Binding a greasy groove with polar edges

How does a small protein hold on to a surface that is mostly greasy, yet broken up by a positive charge, a histidine and stretches of exposed backbone? Oily side chains must fill the hollows without crowding one another, and polar ones must find partners or stay out of the way. That is the problem posed here by the DUF192 domain-containing protein from Johnsonella ignava.

The target's sequence: MGGNYVECRDKNFTADIELADSFLKRLKGLMFRKEMPKGKVLLLEHCNSVHCCFMKFTIDVLYLDKNYVILYKETLKPWSIGKITAGTKSVLELSEGQAEFLEKGDKLDIFIQK

The starting binder, a minibinder of 81 residues: YPIDLDEIDQAVRYLISYAEENGMPYRALRKTLRLTLNFLRRLLALVQGDSEAARRRRREIRQRIRGLRIQMRKVRRRYNQ

Structure prediction before any mutation:
């Protein structure tokens, strides 16, 4: 995995990260797609909530605290609103099922190149 | 109040411009706009309580719903010409 990526070694999890630095950029990239870009997960920094407006596919969502520890995990269908989870500082959006073995309390190692 | 209503408005404007520029069928555009309207109605139902913040939030959402209905009528008229 080159560039930006996430790992959770205890769970044999790794994925390439696409950073979402604005709602409109996220929307333009996903609005007409039928699935997440292959091999990518979407990291939303400085984000404490998620909605799936204008999405055409279901996603897994991880709510992360300031240390990238998973506070809550859920699966969201198109046009749904994510749960508000206290302490959330960032959100990771994944393909449906991609977070199957990740659990509350797992710490993600997130590597962002500047 | 986690949902940014301005983001939804921006998405609607982007969608309408895209649809008109690219000849999207009216039925496809209408479907997505109705889904947006239904989403805003669900969001309104989620805002509970009598605090000033809650009342203000409900007023904001109702305002966006009204604006979207106006936009939907204008879009329909443009496609019918």
């Amino acid at each position: 995995m080159g560039g930006n990526y996430v790992e959770c070694r205890d769970k044999n999890f790794t994925a390439d990260i696409e950073l979402a630095d604005s709602f409109l950029k996220r929307l333009k990239g996903l609005m007409f797609r039928k699935e997440m870009p292959k091999g990518k997960v979407l990291l939303l920094e400085h984000c404490n909530s998620v909605h799936c407006c204008f999405m055409k596919f279901t996603i897994d969502v991880l709510y992360l605290d300031k240390n990238y520890v998973i506070l809550y995990k859920e699966t969201l269908k198109p046009w749904s609103i994510g749960k508000i989870t206290a302490g959330t500082k960032s959100v990771l959006e994944l393909s449906e099922g991609q977070a199957e073995f990740l659990e509350k309390g797992d710490k993600l190692d997130i590597f962002i190149q500047k | 109040y986690p949902i940014d209503l301005d983001e939804i408005d921006q998405a609607v404007r982007y969608l309408i411009s895209y649809a008109e520029e690219n000849g999207m069928p009216y039925r496809a555009l209408r479907k997505t706009l109705r889904l947006t309207l239904n989403f805003l109605r669900r969001l309104l139902a989620l805002v509970q309580g009598d605090s000033e913040a809650a009342r203000r939030r409900r007023r904001e959402i109702r305002q966006r719903i009204r604006g979207l209905r106006i936009q939907m009528r204008k879009v329909r008229r443009r496609y019918n010409q």

On the target, one helix offers F23, L24, L27, K28 and M31, with F32 just beyond. Loops supply N48, S49, V50, H51, C53 and F54, and another stretch brings W79, S80, I81, G82 and I84. The binder meets this surface with a short N-terminal loop and two helices. Helix 1 lies mainly against the target's helix and F54, while helix 2 faces W79 and I81. No binding was measured for anything described here; structures and effects alike are computed predictions. Each design carries one substitution and is compared with the baseline, the best design so far.

Does L40Y, on the binder's helix 2, strengthen the binding of the binder to the target?

Yes, predicted binding gets stronger, and L40Y joins the baseline. Yet neither the old leucine nor the new tyrosine keeps a steady contact with the target. Elsewhere, the binder's I8 gains contact with H51 and Q10 with L24, while F39 loses its contact with W79. The benefit is therefore probably indirect, and the contacts do not show how it arises.

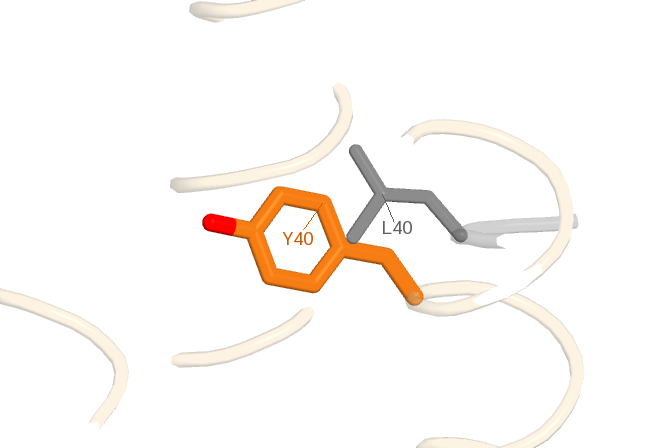
Close-up of L40Y, where no target residue is close enough to be drawn; in the close-ups the old side chain is gray, the new one orange and the target's residues blue. The close-ups each come from a single predicted structure, whose polar contacts are dashed; some don't hold up in repeat predictions, and the text doesn't count them.

How would binding to the target shift if the binder took on F39L, also on helix 2?

It would likely weaken, so the baseline keeps F39. That phenylalanine rests against the target's H51, C53 and I81. The model does not place the leucine design reliably, so its new contacts cannot be read. A plausible reason is that leucine, though still greasy, lacks the flat aromatic ring that F39 offers this mixed patch.

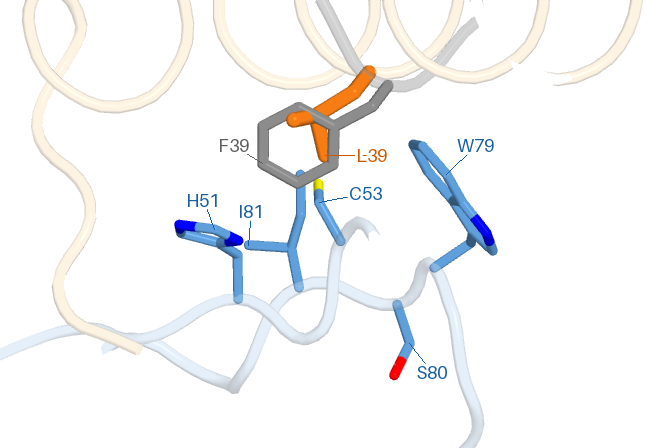
Close-up of F39L, with the target's H51, C53, W79, S80 and I81.

I'm planning to introduce R42Y, one helical turn or so further along helix 2. What happens to binding?

Binding is predicted to decrease by a wide margin, and R42 stays. The arginine's side chain makes a hydrogen bond to the backbone of the target's W79. With tyrosine the model gives no dependable pose, so what replaces that bond is unknown. The likeliest reading is that losing the long, positively charged side chain costs the binder a polar anchor.

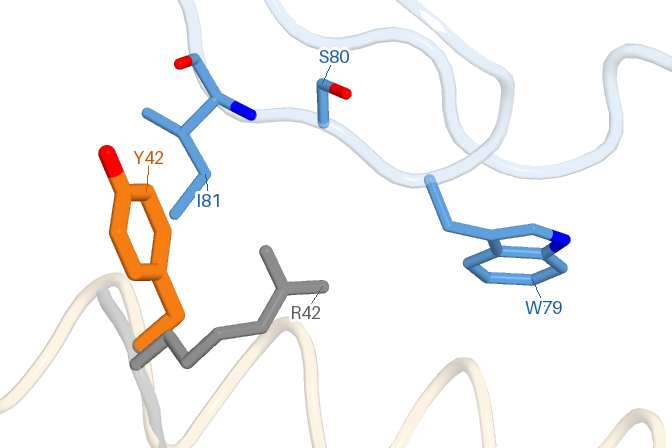
Close-up of R42Y, the variant laid onto the earlier design's pose, with the target's W79, S80 and I81.

Summarise the binding consequence of the A11S variant, a change on helix 1, for the target.

Essentially unaltered predicted binding, so the baseline keeps A11. Alanine and serine touch the same three target residues, F23, L27 and F54. Around them, I3 gains a backbone hydrogen bond with S49, and contact with L24 passes from the binder's Q10 to its Y14. Serine is only slightly larger than alanine, which probably explains why its added hydroxyl is tolerated without being rewarded.

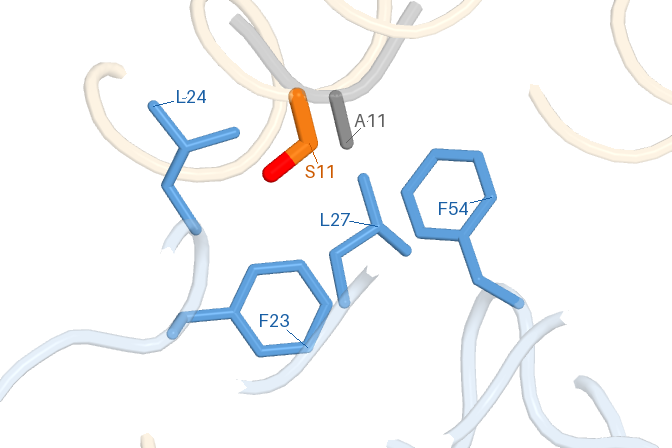
Close-up of A11S, with the target's F23, L24, L27 and F54.

Does E7S, near the start of helix 1, strengthen the binding of the binder to the target?

Yes, the prediction is stronger binding, and E7S is carried forward. The glutamate sits against the target's F23; the serine contacts L24 instead. Nearby, the binder's Y1 leaves F23, R26 and L42 for I84, while I8 and V12 both reach F54. The gain may come from removing a negative charge that had little to pair with on a greasy surface.

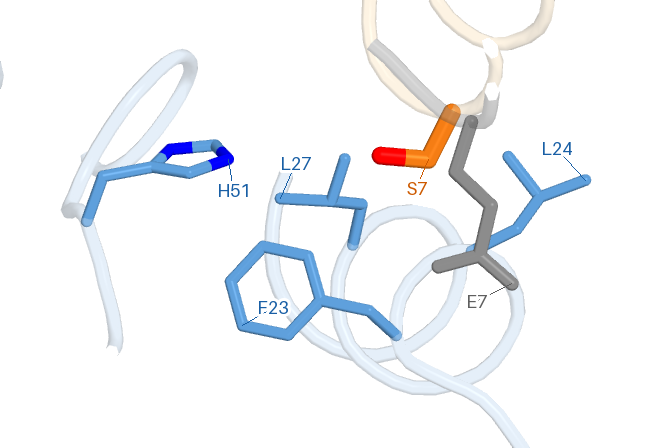
Close-up of E7S, with the target's F23, L24, L27 and H51.

How would binding to the target shift if the binder took on Q10E, on helix 1?

It would probably weaken, and Q10 remains in the baseline. Both the glutamine and the glutamate lie on the target's L24, so the direct contact survives. What goes is support around it: S7 loses L24, and Y14 and L15 both lose F32. The two side chains are nearly the same size, so the added negative charge, poorly suited to a leucine, is the likely culprit.

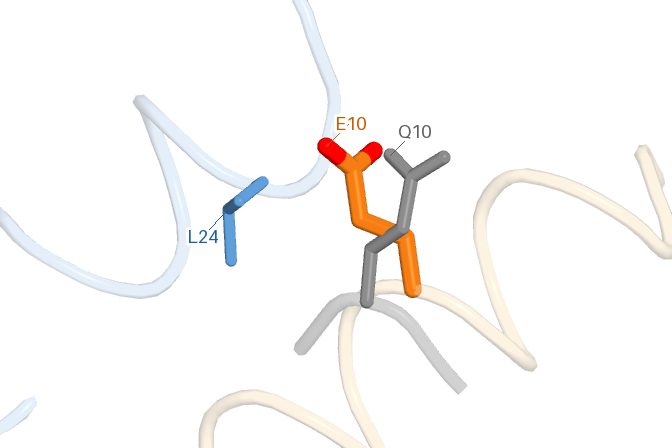
Close-up of Q10E, with the target's L24.

I'm planning to introduce L15Y, midway along helix 1. What happens to binding?

Binding is predicted to increase, and L15Y enters the baseline. The leucine touches only F32 of the target. The tyrosine covers M31, F32 and F54 together, at the cost of I8's contact with F54. A larger aromatic side chain probably suits this spot because it can cover more of a surface that is itself greasy and partly aromatic.

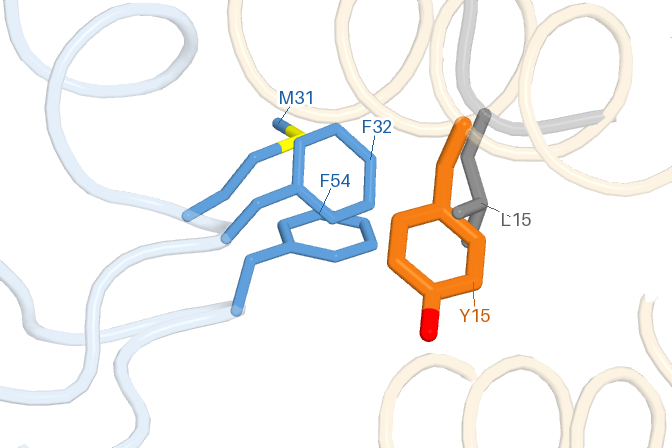
Close-up of L15Y, with the target's M31, F32 and F54.

Summarise the binding consequence of the A11M variant for the target.

Reduced predicted binding, so A11 stays. This happens even though methionine makes more contacts of its own: alanine touches only F54, while methionine reaches L27, M31, H51 and F54. In exchange, the binder's Y1 and P2 both come away from I84, Q10 loses L24, and Y1 turns to the backbone of M31 and to H51. Methionine's bulk probably disturbs its neighbours more than its own contacts repay.

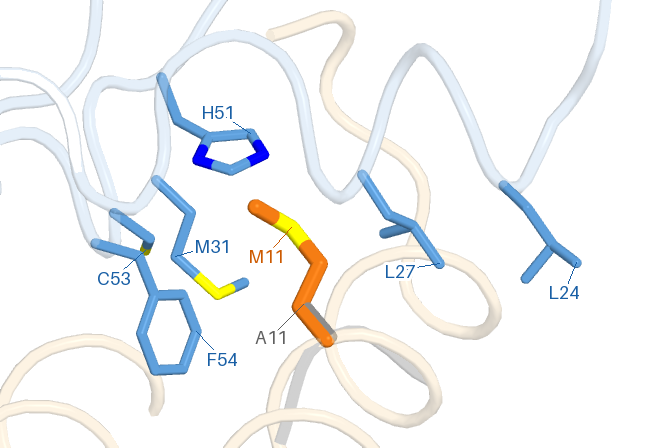
Close-up of A11M, with the target's L24, L27, M31, H51, C53 and F54.

Does Y1F, at the very start of the N-terminal loop, strengthen the binding of the binder to the target?

No, binding is predicted to stay about the same, and the baseline keeps Y1. Tyrosine and phenylalanine both rest on the target's I84, and the only other change is that A11 now touches L27. The two side chains differ by a single hydroxyl, which seems to matter little here, as might be expected beside an isoleucine.

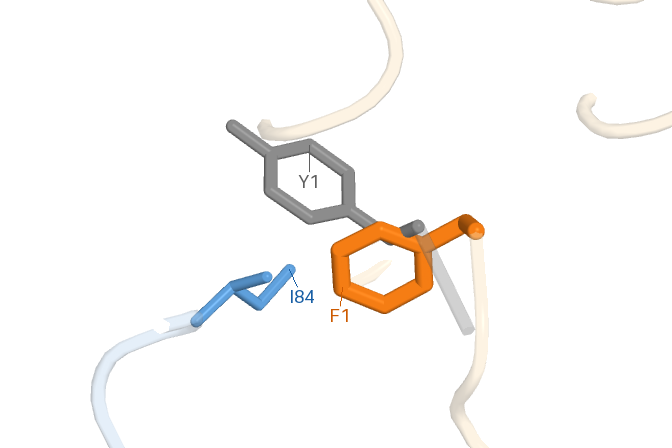
Close-up of Y1F, with the target's I84.

How would binding to the target shift if the binder took on L43F, on helix 2?

It would likely weaken, and L43 is kept. The leucine rests on I81; the phenylalanine holds I81 and adds H51. The binder's R42 also comes to lie against I81, while P2 lets go of I84. More contact at the changed position does not mean a better design here, perhaps because the larger ring crowds a space that leucine already fills.

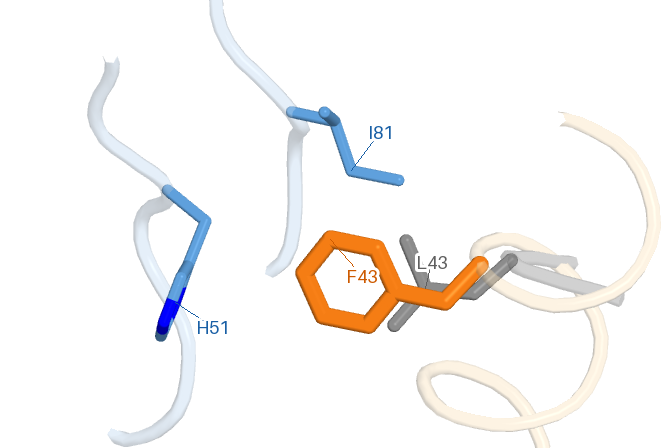
Close-up of L43F, with the target's H51 and I81.

I'm planning to introduce S7Y, at the position on helix 1 now held by serine. What happens to binding?

Binding is predicted to fall sharply, and S7 stays. The serine only grazes F23, L24, L27 and H51, whereas the tyrosine sits firmly on F23. Meanwhile the binder's Y1 and P2 both lose I84, and Y1 shifts towards L30 and H51. The likely problem is size: a large ring near the start of helix 1 seems to upset the neighbouring loop.

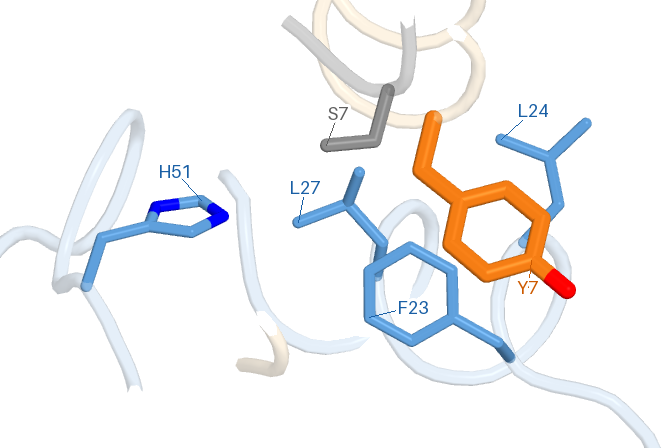
Close-up of S7Y, with the target's F23, L24, L27 and H51.

Summarise the binding consequence of the A11G variant, again on helix 1, for the target.

Enhanced predicted binding, and A11G becomes part of the baseline. Alanine has a settled contact with F54; glycine, with no side chain beyond a hydrogen, lightly brushes L24, L27, M31 and F54. At the same time S7 gains a hydrogen bond to H51. Glycine can loosen a helix, so the gain is not a foregone conclusion, but the small space it occupies probably lets the helix and the target sit together comfortably.

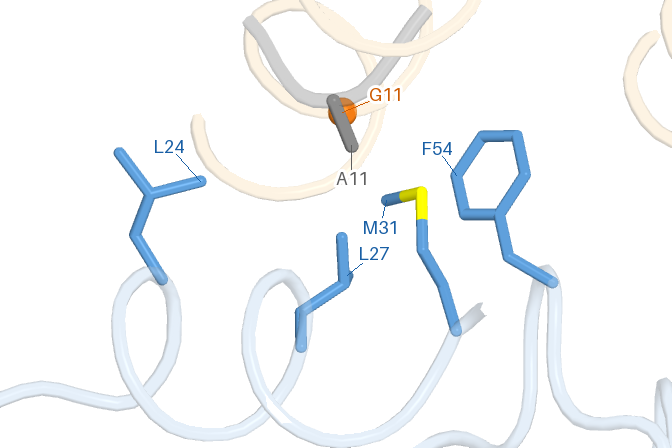
Close-up of A11G, with the target's L24, L27, M31 and F54.

Does Y15A, on helix 1, strengthen the binding of the binder to the target?

No, predicted binding gets much weaker, and Y15 is retained. The tyrosine spans M31, F32 and F54; the alanine keeps only M31. The binder's M24 picks up F32, but Q10 loses L24, T32 loses W79 and F39 loses H51. The simplest inference is that alanine is too small to cover the greasy area that the tyrosine fills.

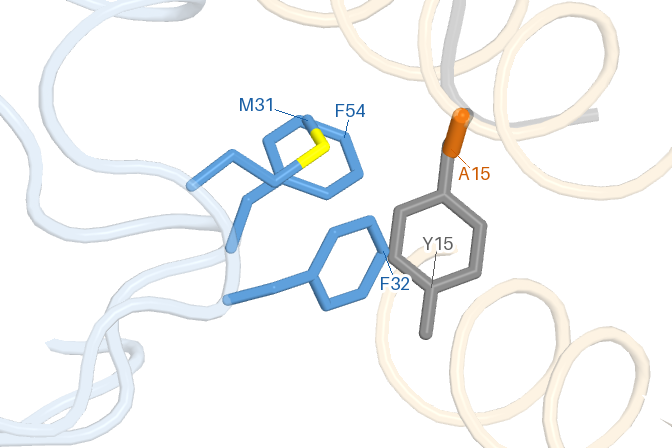
Close-up of Y15A, with the target's M31, F32 and F54.

How would binding to the target shift if the binder took on F39W, on helix 2?

It would probably weaken, so F39 stays. The tryptophan keeps every contact of the phenylalanine, with H51, C53, W79 and I81, and its side chain adds a hydrogen bond to the backbone of S80. Y1 and I3, however, lose I81, while L46 gains it. The direct contacts alone would not foretell this result; the extra bulk may be pushing the N-terminal loop aside.

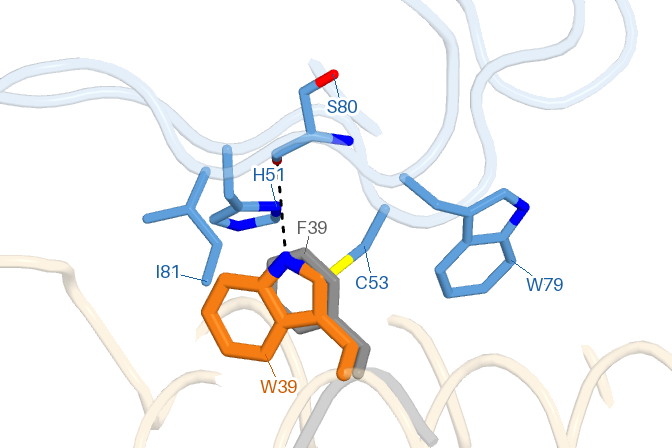
Close-up of F39W, with the target's H51, C53, W79, S80 and I81.

I'm planning to introduce Y15V, on helix 1. What happens to binding?

Binding is predicted to decrease greatly, and the baseline keeps Y15. Valine holds on to M31 and F54 but loses F32. Y14 gains L24 and L27, while Q10 gives up L24 and V12 gives up F54. Valine is greasy, so greasiness alone is evidently not enough; it is smaller than tyrosine and has no ring, and either lack could account for the loss.

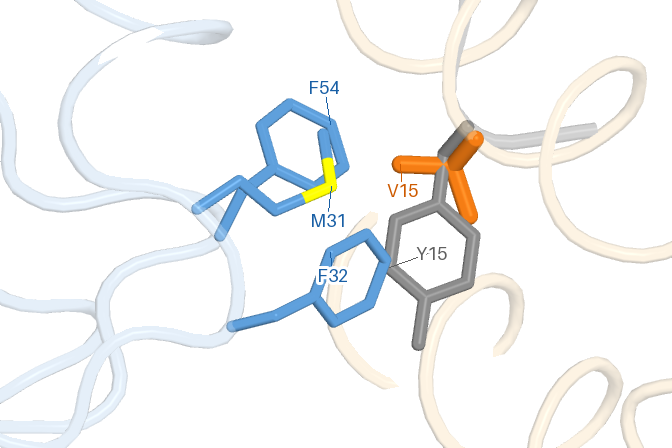
Close-up of Y15V, with the target's M31, F32 and F54.

Summarise the binding consequence of the D4S variant, in the N-terminal loop, for the target.

Greatly reduced predicted binding, and D4 is kept. Neither aspartate nor serine does more than graze H51, so direct contact does not explain so large a drop. The loop around them does change: Y1 leaves I81 and I84 for F23 and L27 and forms a backbone hydrogen bond with H51, and P2 loses I84. Aspartate's negative charge may help to hold the loop in place, but that is a guess.

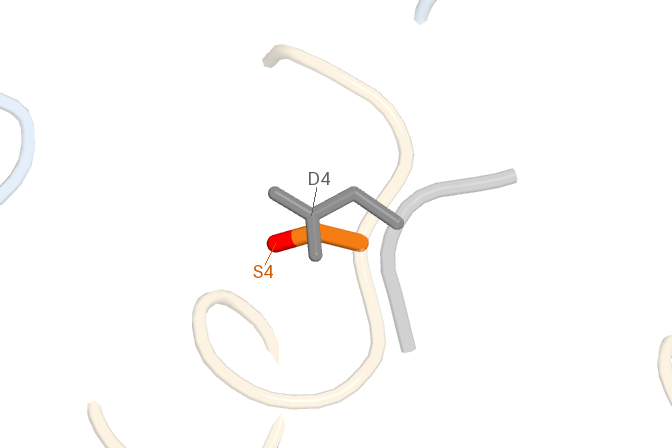
Close-up of D4S, where no target residue is close enough to be drawn.

Does R42E, on helix 2, strengthen the binding of the binder to the target?

No, binding is predicted to become far weaker, and R42 remains. Its side chain's hydrogen bond to the backbone of W79 disappears, and the glutamate finds no steady contact in its place. Glutamate is polar too, but it is shorter and carries the opposite charge, so polarity by itself probably cannot stand in for arginine.

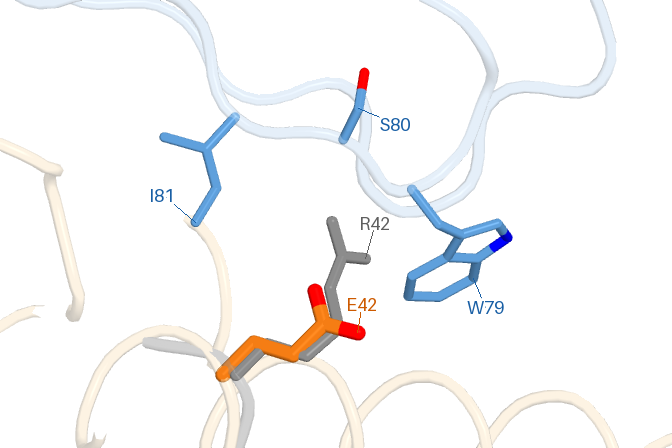
Close-up of R42E, with the target's W79, S80 and I81.

How would binding to the target shift if the binder took on Q10Y, on helix 1?

It would probably not shift, and the baseline keeps Q10. Glutamine rests on L24; tyrosine does the same and also reaches K28. The additional contact seems to bring no net advantage. Both side chains are uncharged, which may be what this position chiefly asks for.

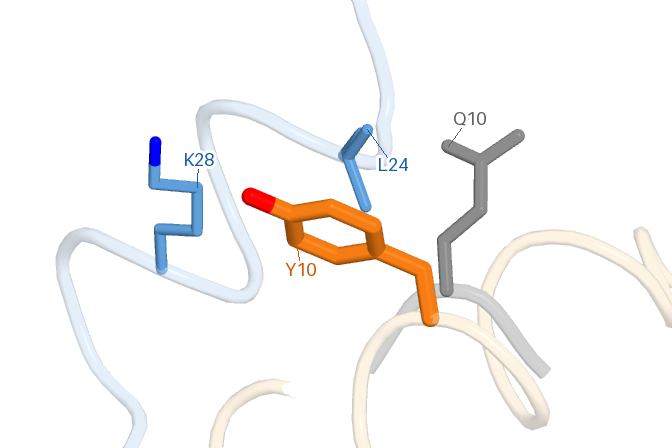
Close-up of Q10Y, with the target's L24 and K28.

I'm planning to introduce P2S, in the N-terminal loop. What happens to binding?

Binding is predicted to stay put, and P2 is kept. The proline lies on I84, and its backbone makes a hydrogen bond to S49. The serine only skims N48, S49 and I84. The contacts look thinner, yet the prediction does not fall, and nothing in them explains why.

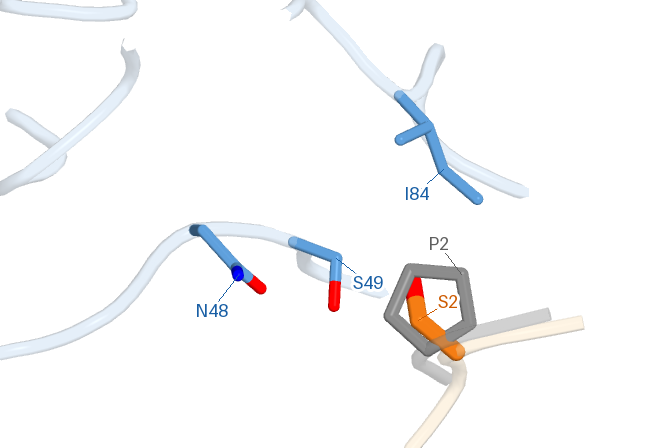
Close-up of P2S, with the target's N48, S49 and I84.

The best design overall is therefore the starting binder with L40Y + E7S + L15Y + A11G, and it is predicted to bind far better than the start.

Its sequence: YPIDLDSIDQGVRYYISYAEENGMPYRALRKTLRLTLNFYRRLLALVQGDSEAARRRRREIRQRIRGLRIQMRKVRRRYNQ

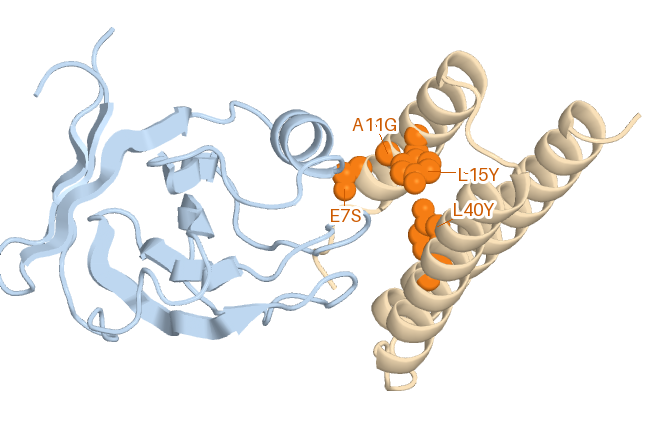
The whole final complex, with the target pale blue, the binder pale orange and the side chains that differ from the start shown as orange spheres.

What, then, does this target want from a binder? The predictions favor a large aromatic side chain at position 15, where tyrosine covers M31, F32 and F54 and outdoes leucine, valine and alanine. At position 39 they favor phenylalanine against H51, C53, W79 and I81; leucine and tryptophan both do worse, so the size of the ring seems to matter as well as its presence. Position 42 calls for arginine, whose side chain bonds to the backbone of W79, and neither tyrosine nor glutamate replaces it. At position 43, leucine on I81 is preferred to phenylalanine.

Helix 1 also needs room. Position 11 favors glycine, accepts alanine or serine about equally, and suffers with methionine. Position 7 favors serine over both charged glutamate and bulky tyrosine. Position 10, on L24, takes glutamine or tyrosine equally well but not glutamate.

In the N-terminal loop, aspartate at position 4 is worth keeping although its role is unclear, while positions 1 and 2 tolerate the changes tried. Tyrosine at position 40 helps without touching the target, for reasons the contacts leave open.

The things to avoid are a negative charge at positions 7, 10 and 42, and added bulk at 7, 11, 39 and 43. Above all, do not judge a substitution by its own new contacts: several designs here gain contacts at the altered position and are still predicted to bind less well.